# Reworking a nanobody against a Cereibacter changlensis enzyme, edit by edit

The target is the Cys/Met metabolism pyridoxal-phosphate-dependent enzyme from Cereibacter changlensis, of which the chain shown may be a single domain.

Target sequence: MRYRLAFALILAAAPALADPPDDAEPIGPAEALDCVAARYRGEALRLRDDEDGLVQEVRWLTPAGNVLQIELTGPGCRFIEVKGVGQAEARILPGKTP

Starting nanobody, numbered sequentially like the target: QVQLQESGGGLVQPGGSLRLSCTASESSSSIHSYGWYRQISGKERELVARIGVNPPRTDYSDSVKGRFTITRDNTKNTVYLQMNSLKRGDTAVYYCNAKLLRGYTLEDIWGQGTQVTVSS

Modelled complex:
Amino acid sequence: MRYRLAFALILAAAPALADPPDDAEPIGPAEALDCVAARYRGEALRLRDDEDGLVQEVRWLTPAGNVLQIELTGPGCRFIEVKGVGQAEARILPGKTP
Amino acid sequence: QVQLQESGGGLVQPGGSLRLSCTASESSSSIHSYGWYRQISGKERELVARIGVNPPRTDYSDSVKGRFTITRDNTKNTVYLQMNSLKRGDTAVYYCNAKLLRGYTLEDIWGQGTQVTVSS
């Protein structure tokens, strides 16, 4: 009569997607592609909206043939996540023109 | 619907210059960018240069940077590739590309290609 077992529900954390900033605003598909092109050399392969248009996902082919997966939001060019080999190879350095 | 027509290819000596032109059959607000690609015999098609419509940001492959220049004339629906200091390794069929963005769908439109031959 002396022990109450509190059943703690341990919720396994799902693999976290990168969260947009709290002040994120929708970014249009054309603006999102322009943002990526300003930061990485290459060309777009695919564009898809996420979070009801709040986030844009871009698959990007680098000059060396690598594929980046890029998530960004607005306002401006706010990159949430960039995955893949070739980020350094394709990166346009600040103040440098490709 | 949108069709691309290349012109300006031909035979040129090493060190020479050519200017390629690509004209879109109509103006379209869906065109997001233009590009020039090439296919060297026995190889896959590769990017040469690209230009955004607005803003007109350019990008070049390392093999042509400093020698080739992509430009666009909004009033003529035409993109150009100025090719200077041509090398035998530049011999290829050159293709114009337009990337159309309709909603979230990207579509590639290709020209028929124009032959550039660099030879003595």

Every structure here, and every verdict on binding, was inferred by computation; none was measured.

## Asparagine 54 to glycine, aspartate 59 to proline, leucine 106 to phenylalanine

The variant with asparagine 54 to glycine, aspartate 59 to proline and leucine 106 to phenylalanine was predicted to show much weaker binding than the running best, here the starting design. In that design, Asp59 in CDR2 formed a salt bridge with target Arg41 and used its side chain to hydrogen-bond the backbone of Gly42. Leu106 in CDR3 lay against target Ala44 and Arg46, while Asn54 hardly met Asp34. The variant's modelled pose was too uncertain to read contacts from. Proline's rigid ring may have strained the loop, but the three replacements cannot be separated.

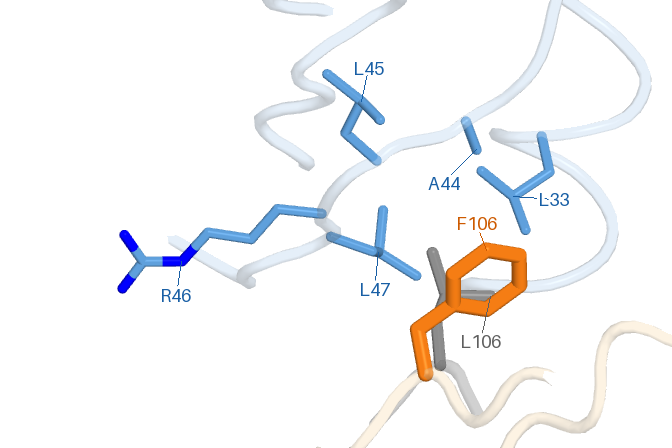
Leucine 106 to phenylalanine near target Leu33, Ala44, Leu45, Arg46 and Leu47, with the variant laid onto the earlier pose; the old side chain is gray, the new one orange and the target blue. Each close-up shows one of several predicted models, with close polar atoms joined by dashes; the discussion ignores those that don't recur across predictions.

## Arginine 50 to glycine, arginine 57 to threonine, lysine 99 to arginine

Summary for arginine 50 to glycine, arginine 57 to threonine and lysine 99 to arginine: a predicted setback, so the starting design remained the running best. In CDR2, Arg50 had rested on target Glu43 and Arg57 on Ala37 and Ala38; their replacements held no steady contact. In CDR3, Arg99 kept the side-chain hydrogen bond to the backbone of Ala44 but lost Lys99's salt bridge with Glu43. Asp59 also lost its packing on Arg41 and its bond to Gly42, while Leu106 gained contact with Leu47. The likeliest reason is lost reach, since glycine and threonine are much smaller than arginine.

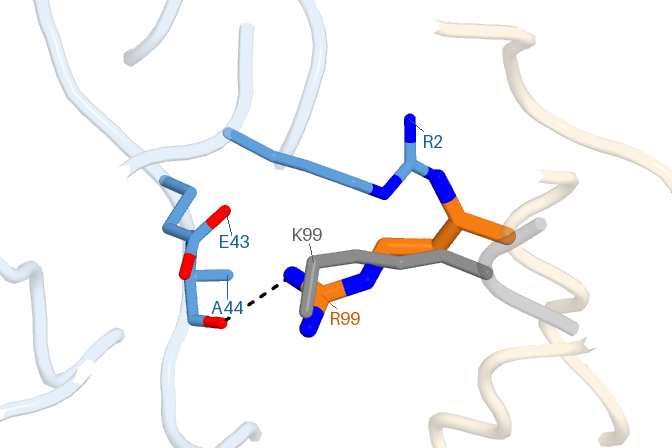
Lysine 99 to arginine, with target Arg2, Glu43 and Ala44.

## Arginine 57 to lysine, glycine 103 to glutamate

Arginine 57 to lysine with glycine 103 to glutamate, compared with the running best, was predicted to reduce affinity for the target substantially. Arg57 had covered target Ala37 and Ala38, and Gly103, in CDR3, had only grazed Pro29. No reliable pose emerged, so the new contacts are unknown. Glutamate may have been the greater burden, as it brings bulk and charge to a spot beside a nonpolar proline where there had been no side chain. The pairing leaves that unproven.

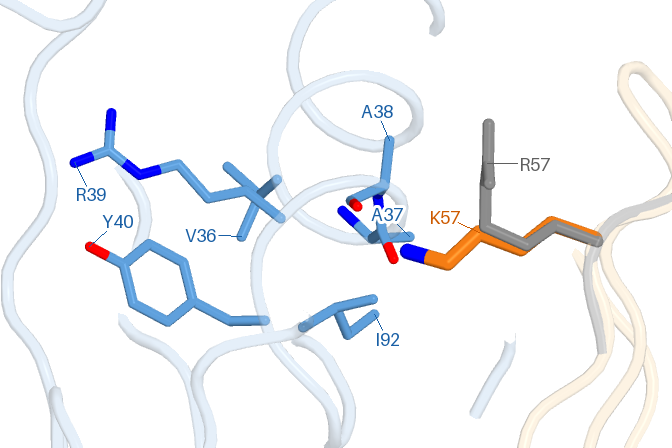
Arginine 57 to lysine, laid onto the earlier pose, with target Val36, Ala37, Ala38, Arg39, Tyr40 and Ile92.

## Proline 55 to isoleucine, lysine 99 to glutamate, leucine 106 to proline

Proline 55 to isoleucine, lysine 99 to glutamate and leucine 106 to proline together were predicted to render the binder, relative to the running best, far less potent at binding the target. Pro55 in CDR2 had packed against target Asp34, Lys99 had paired with Glu43, and Leu106 had lain on Ala44 and Arg46. The variant gave no dependable pose. Glutamate 99 would put a negative charge where a positive one had faced Glu43, so repulsion is a reasonable inference, though not an isolated cause.

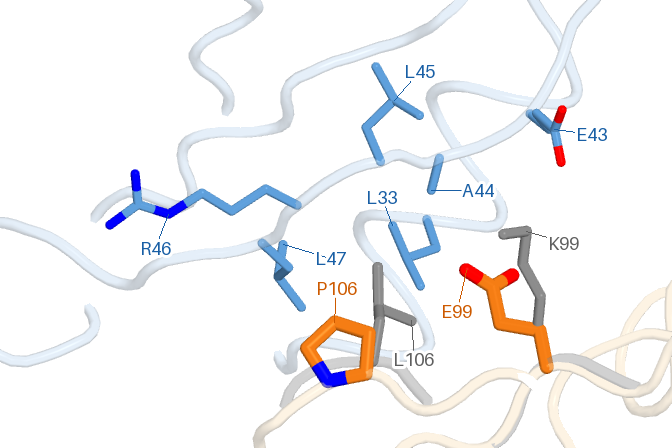
Leucine 106 to proline and lysine 99 to glutamate, laid onto the earlier pose, with target Leu33, Glu43, Ala44, Leu45, Arg46 and Leu47.

## Aspartate 59 to tryptophan, tyrosine 104 to glutamine

In simulations of the complex with the target, the variant with aspartate 59 to tryptophan and tyrosine 104 to glutamine bound far less favorably than the running best. Asp59 had engaged target Arg41 and Gly42, while Tyr104 in CDR3 had spread over Pro29, Leu47, Asp49 and Gln56. Again the model settled on no trustworthy pose. Glutamine is more polar than tyrosine and probably suits Pro29 and Leu47 less well, but tryptophan's bulk at position 59 could equally be to blame.

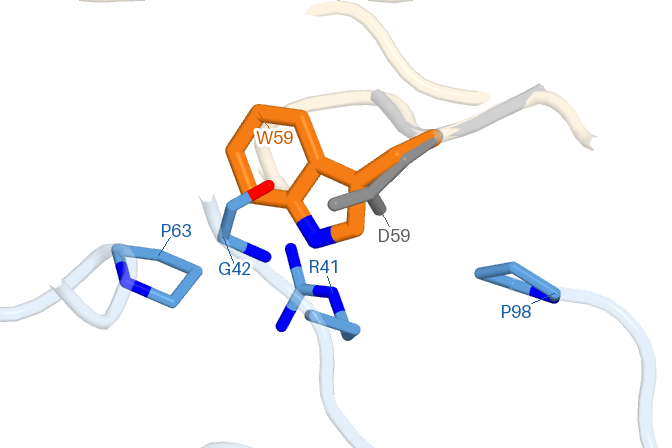
Aspartate 59 to tryptophan, laid onto the earlier pose, with target Arg41, Gly42, Pro63 and Pro98.

## Arginine 50 to serine, leucine 106 to methionine

The variant with arginine 50 to serine and leucine 106 to methionine was predicted to show much weaker binding than the running best, still the starting design. Arg50 had packed on target Glu43, and Leu106 on Ala44 and Arg46. Neither new contact could be read with confidence. Serine is short and uncharged, so it probably could not replace arginine opposite the acidic Glu43. What methionine contributed is unresolved.

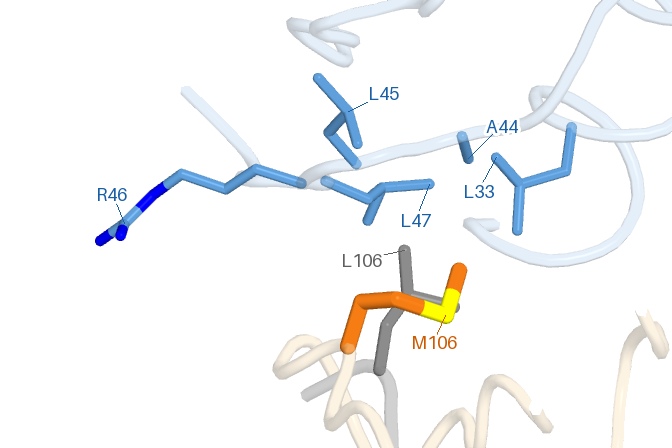
Leucine 106 to methionine, with target Leu33, Ala44, Leu45, Arg46 and Leu47.

## Proline 55 to isoleucine, arginine 57 to leucine

Summary for proline 55 to isoleucine and arginine 57 to leucine: a large predicted improvement, and both replacements were carried forward as the new running best. The contacts barely changed in kind. Ile55 still packed on target Asp34, and Leu57 still covered Ala37 and Ala38. Nonpolar leucine may suit the two alanines better than charged arginine did. That does not fully explain so large a gain, nor does it divide the credit between the two positions.

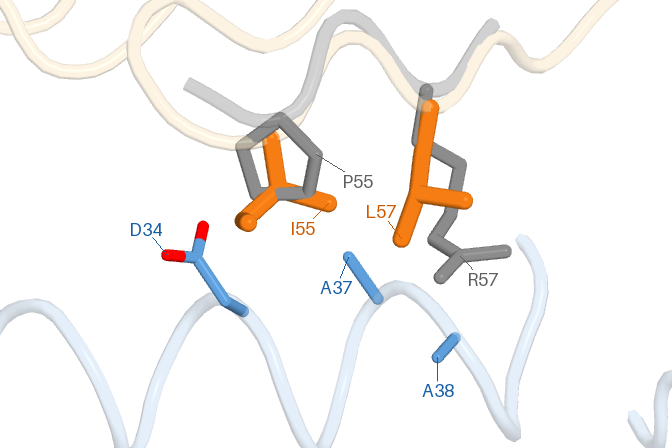
Arginine 57 to leucine and proline 55 to isoleucine, with target Asp34, Ala37 and Ala38.

## Isoleucine 55 to arginine, glycine 103 to alanine, tyrosine 104 to isoleucine

Isoleucine 55 to arginine, glycine 103 to alanine and tyrosine 104 to isoleucine, compared with the running best, were together predicted to enhance affinity for the target, and all three were carried forward. Arg55 still packed on target Asp34, and Ala103 still only skimmed Pro29. Ile104 kept Pro29, Arg48 and Asp49 but gave up Tyr104's contacts with Leu47 and Gln56, including a hydrogen bond to Gln56. The contacts therefore do not account for the gain; at most, nonpolar isoleucine may be comfortable beside Pro29.

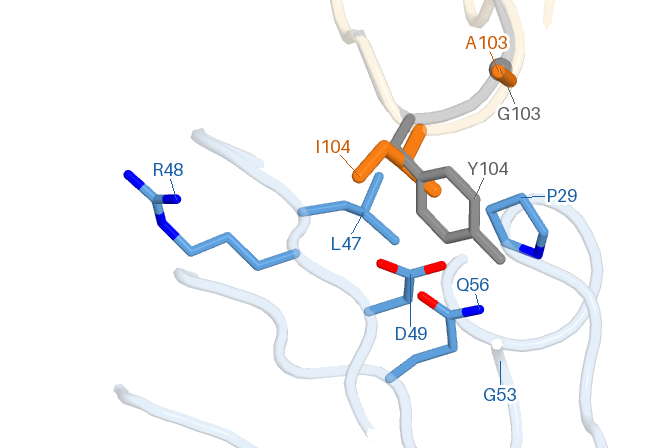
Tyrosine 104 to isoleucine and glycine 103 to alanine, with target Pro29, Leu47, Arg48, Asp49, Gly53 and Gln56.

## Leucine 57 to tyrosine, isoleucine 104 to asparagine

Leucine 57 to tyrosine with isoleucine 104 to asparagine was predicted to render the binder, relative to the running best, less potent at binding the target. Yet contacts were added. Tyr57 hydrogen-bonded the backbone of target Asp34 and packed on Asp34 and Ala37, though it left Ala38. Asn104 touched Pro29, Leu47, Arg48 and Asp49 and hydrogen-bonded Gln56, and Lys65 gained a bond to the backbone of Thr97. One possible reason is that polar asparagine sits poorly against Pro29 and Leu47, which would outweigh its new bond.

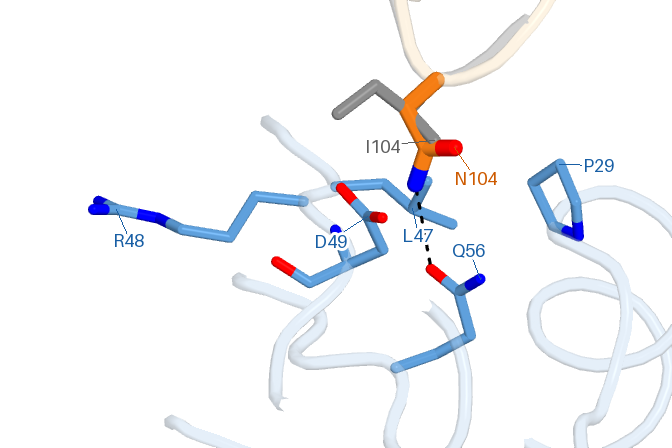
Isoleucine 104 to asparagine, with target Pro29, Leu47, Arg48, Asp49 and Gln56.

## Arginine 50 to glutamine, threonine 58 to glycine

In simulations of the complex with the target, the variant with arginine 50 to glutamine and threonine 58 to glycine bound far less favorably than the running best. Gln50 left target Glu43 and hydrogen-bonded the backbone of Gly42 instead. Position 58, in CDR2, hardly touched Pro98 before or after. Nearby, Arg55 moved from Asp34 to Ala37, Leu57 lost both alanines, and Asp59 packed on Pro98. Neutral glutamine probably cannot stand in for arginine's positive charge near Glu43.

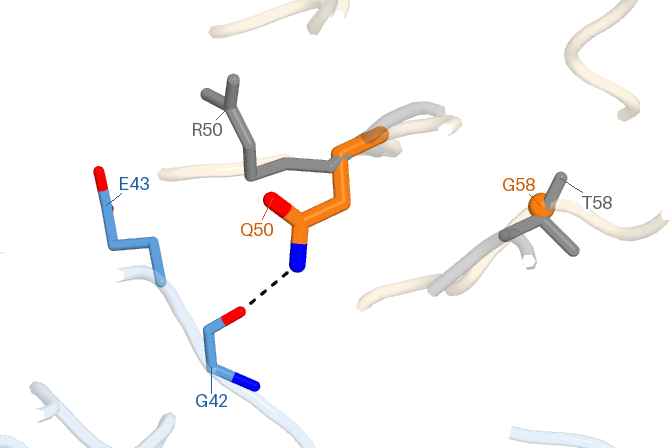
Arginine 50 to glutamine and threonine 58 to glycine, with target Gly42 and Glu43.

## Lysine 99 to glycine, isoleucine 104 to arginine

The variant with lysine 99 to glycine and isoleucine 104 to arginine was predicted to show much weaker binding than the running best. Lys99 had made a salt bridge with target Glu43 and a side-chain hydrogen bond to the backbone of Ala44, while Ile104 had packed on Pro29, Arg48 and Asp49. The new pose was not reliable enough to describe. Glycine has no side chain with which to replace lysine's interactions, a probable cause, although arginine 104 may have contributed.

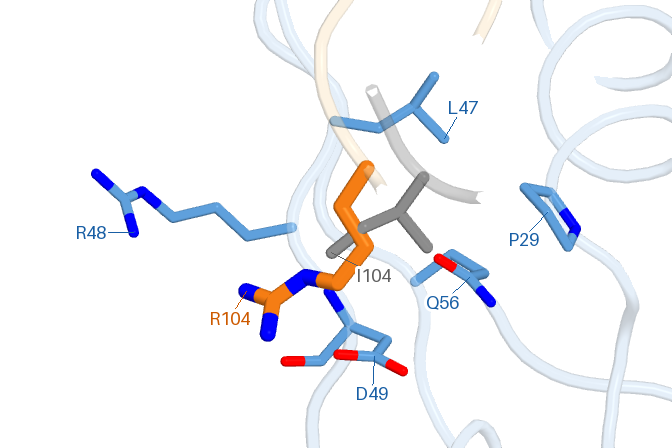
Isoleucine 104 to arginine, laid onto the earlier pose, with target Pro29, Leu47, Arg48, Asp49 and Gln56.

## Histidine 32 to tyrosine, leucine 57 to tyrosine

Summary for histidine 32 to tyrosine and leucine 57 to tyrosine: a severe predicted setback. His32 in CDR1 had hydrogen-bonded target Asp34 and the backbone of Ala30 while packing on Ala30 and Leu33; Tyr32 kept only Leu33. Tyr57 still covered Ala37 and Ala38 and added Asp34. Arg50 gained bonds to the backbones of Ala37 and Tyr40, but Tyr37 lost Glu43 and Asp59 lost its bond to Gly42. Tyrosine is larger than histidine and may not fit the same spot.

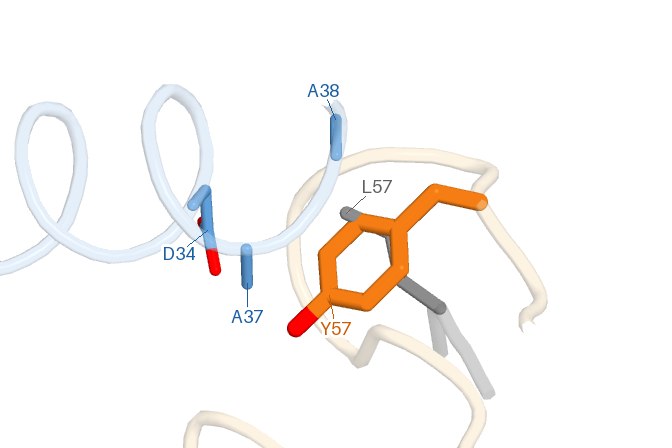
Leucine 57 to tyrosine, with target Asp34, Ala37 and Ala38.

## Aspartate 59 to arginine, leucine 101 to isoleucine, isoleucine 104 to threonine

Aspartate 59 to arginine, leucine 101 to isoleucine and isoleucine 104 to threonine, compared with the running best, were together predicted to reduce affinity for the target greatly. Arg59 abandoned target Arg41 and Gly42 for Pro98 and the backbone of Ala37. In CDR3, Ile101 kept Pro29 and Ala30 and added Leu33, whereas Thr104 was left with only Asp49, which it also hydrogen-bonded. Asp62 lost its salt bridge with Arg41. Placing a second positive charge near Arg41 is a plausible source of the trouble.

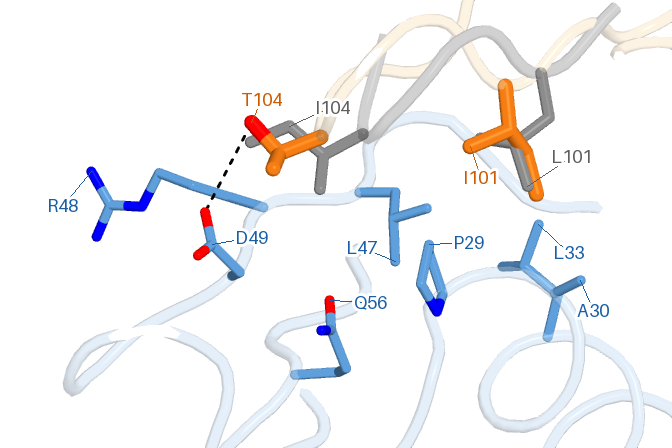
Leucine 101 to isoleucine and isoleucine 104 to threonine, with target Pro29, Ala30, Leu33, Leu47, Arg48, Asp49 and Gln56.

## Histidine 32 to arginine, arginine 55 to glycine, alanine 103 to glycine

Histidine 32 to arginine, arginine 55 to glycine and alanine 103 to glycine were predicted to render the binder, relative to the running best, far less potent at binding the target. They put at risk His32's bonds to target Asp34 and the Ala30 backbone, and Arg55's packing on Asp34; Ala103 had little contact to lose. No firm pose was obtained. Arginine's longer, charged side chain probably suits the nonpolar Ala30 and Leu33 less well than histidine.

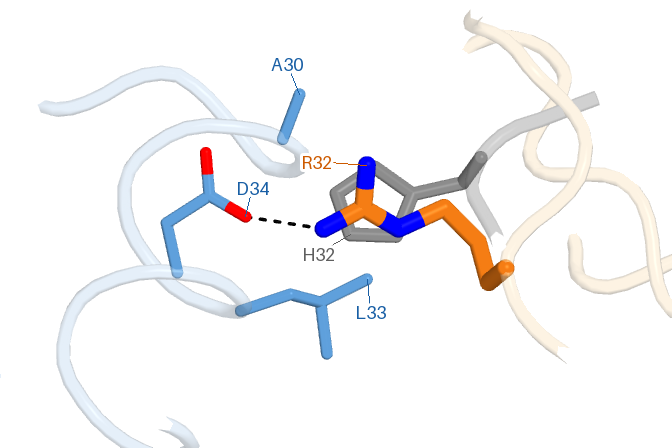
Histidine 32 to arginine, with target Ala30, Leu33 and Asp34.

## Histidine 32 to methionine, arginine 50 to glutamine

In simulations of the complex with the target, the variant with histidine 32 to methionine and arginine 50 to glutamine bound far less favorably than the running best. His32 had bonded to target Asp34 and the backbone of Ala30, and Arg50 had packed on Glu43. The replacements' contacts could not be placed confidently. Methionine is nonpolar and could not be expected to supply histidine's hydrogen bonds, though glutamine 50 clouds the reading.

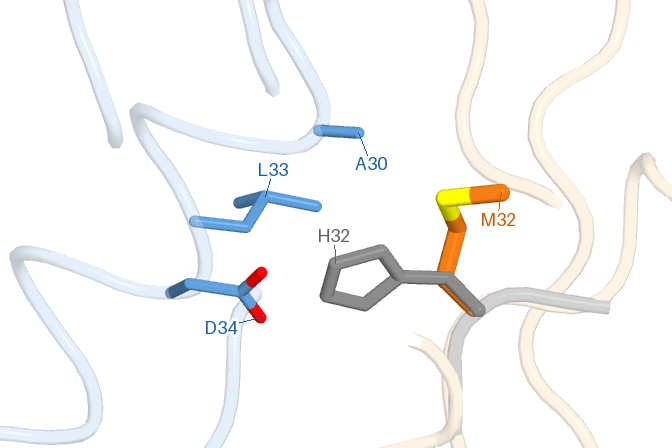
Histidine 32 to methionine, laid onto the earlier pose, with target Ala30, Leu33 and Asp34.

## Arginine 55 to isoleucine, aspartate 59 to glycine

The variant with arginine 55 to isoleucine and aspartate 59 to glycine was predicted to show stronger binding than the running best, and both replacements were carried forward. Ile55 still packed on target Asp34. Gly59 gave up Asp59's contacts and only brushed Arg41 and Pro98. Around it, the Tyr60 backbone bonded to that of Pro98, and Lys65 packed on Arg41 and exchanged its bond to the Pro98 backbone for one to Thr97. Glycine's small size may have let this edge settle closer.

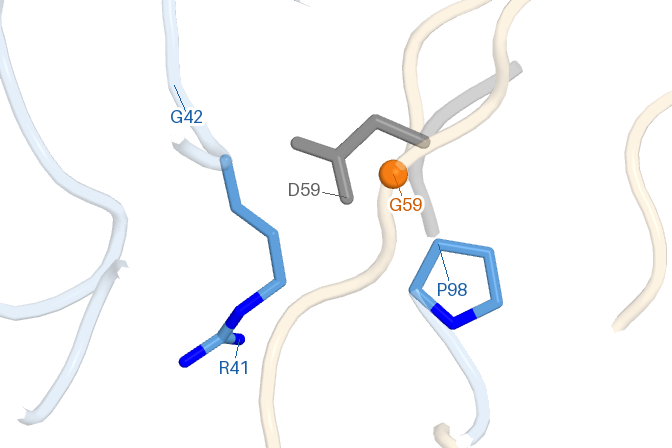
Aspartate 59 to glycine, with target Arg41, Gly42 and Pro98.

## The overall best design

This last variant was the overall best, predicted to bind far better than the starting design. It differs from it by isoleucine 55, leucine 57, glycine 59, alanine 103 and isoleucine 104.

Final nanobody: QVQLQESGGGLVQPGGSLRLSCTASESSSSIHSYGWYRQISGKERELVARIGVNIPLTGYSDSVKGRFTITRDNTKNTVYLQMNSLKRGDTAVYYCNAKLLRAITLEDIWGQGTQVTVSS

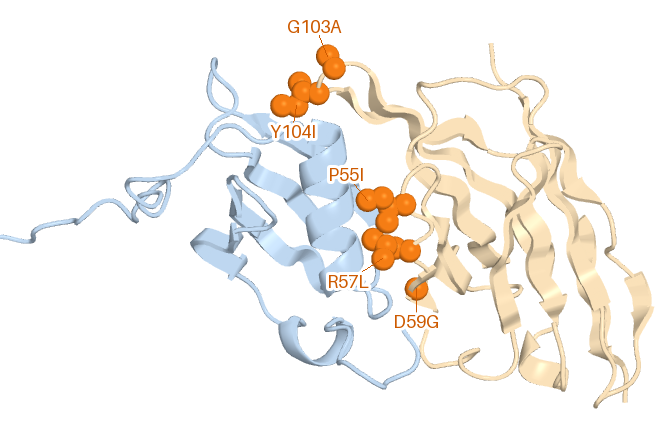
The whole final complex, with the target pale blue, the binder pale orange and the side chains that differ from the start shown as orange spheres.

## What this target wants from a binder

The predictions favor a binder that keeps positive charge facing target Glu43. Arg50 and Lys99 supply it, and every variant that changed either one scored worse, including those with glutamine at 50 or arginine at 99. They also favor histidine at 32, where it can hydrogen-bond Asp34 and the Ala30 backbone; tyrosine, arginine and methionine all appeared in losing combinations.

Nonpolar side chains look best at three places: leucine 57 over Ala37 and Ala38, leucine 106 over Ala44 and Arg46, and isoleucine 104 near Leu47 and Asp49. At 104, tyrosine was also workable, but glutamine, asparagine, threonine and arginine all came with losses. At 106, size alone is no guide, since phenylalanine, methionine and proline each accompanied a large loss.

Position 55, against Asp34, accepted proline, isoleucine and arginine, so its exact chemistry seems less critical. Position 59 is best kept small: glycine came with a gain, while proline, tryptophan and arginine came with large losses. At 103, glycine and alanine were both compatible with good designs, and glutamate is best avoided.

These lessons carry a common doubt, because every variant combined at least two replacements and none was tested alone. Leu101 was changed only once, in a losing trio, and the framework contacts of Tyr37, Tyr60, Asp62 and Lys65 were never varied, so keeping them is the cautious choice rather than a demonstrated need.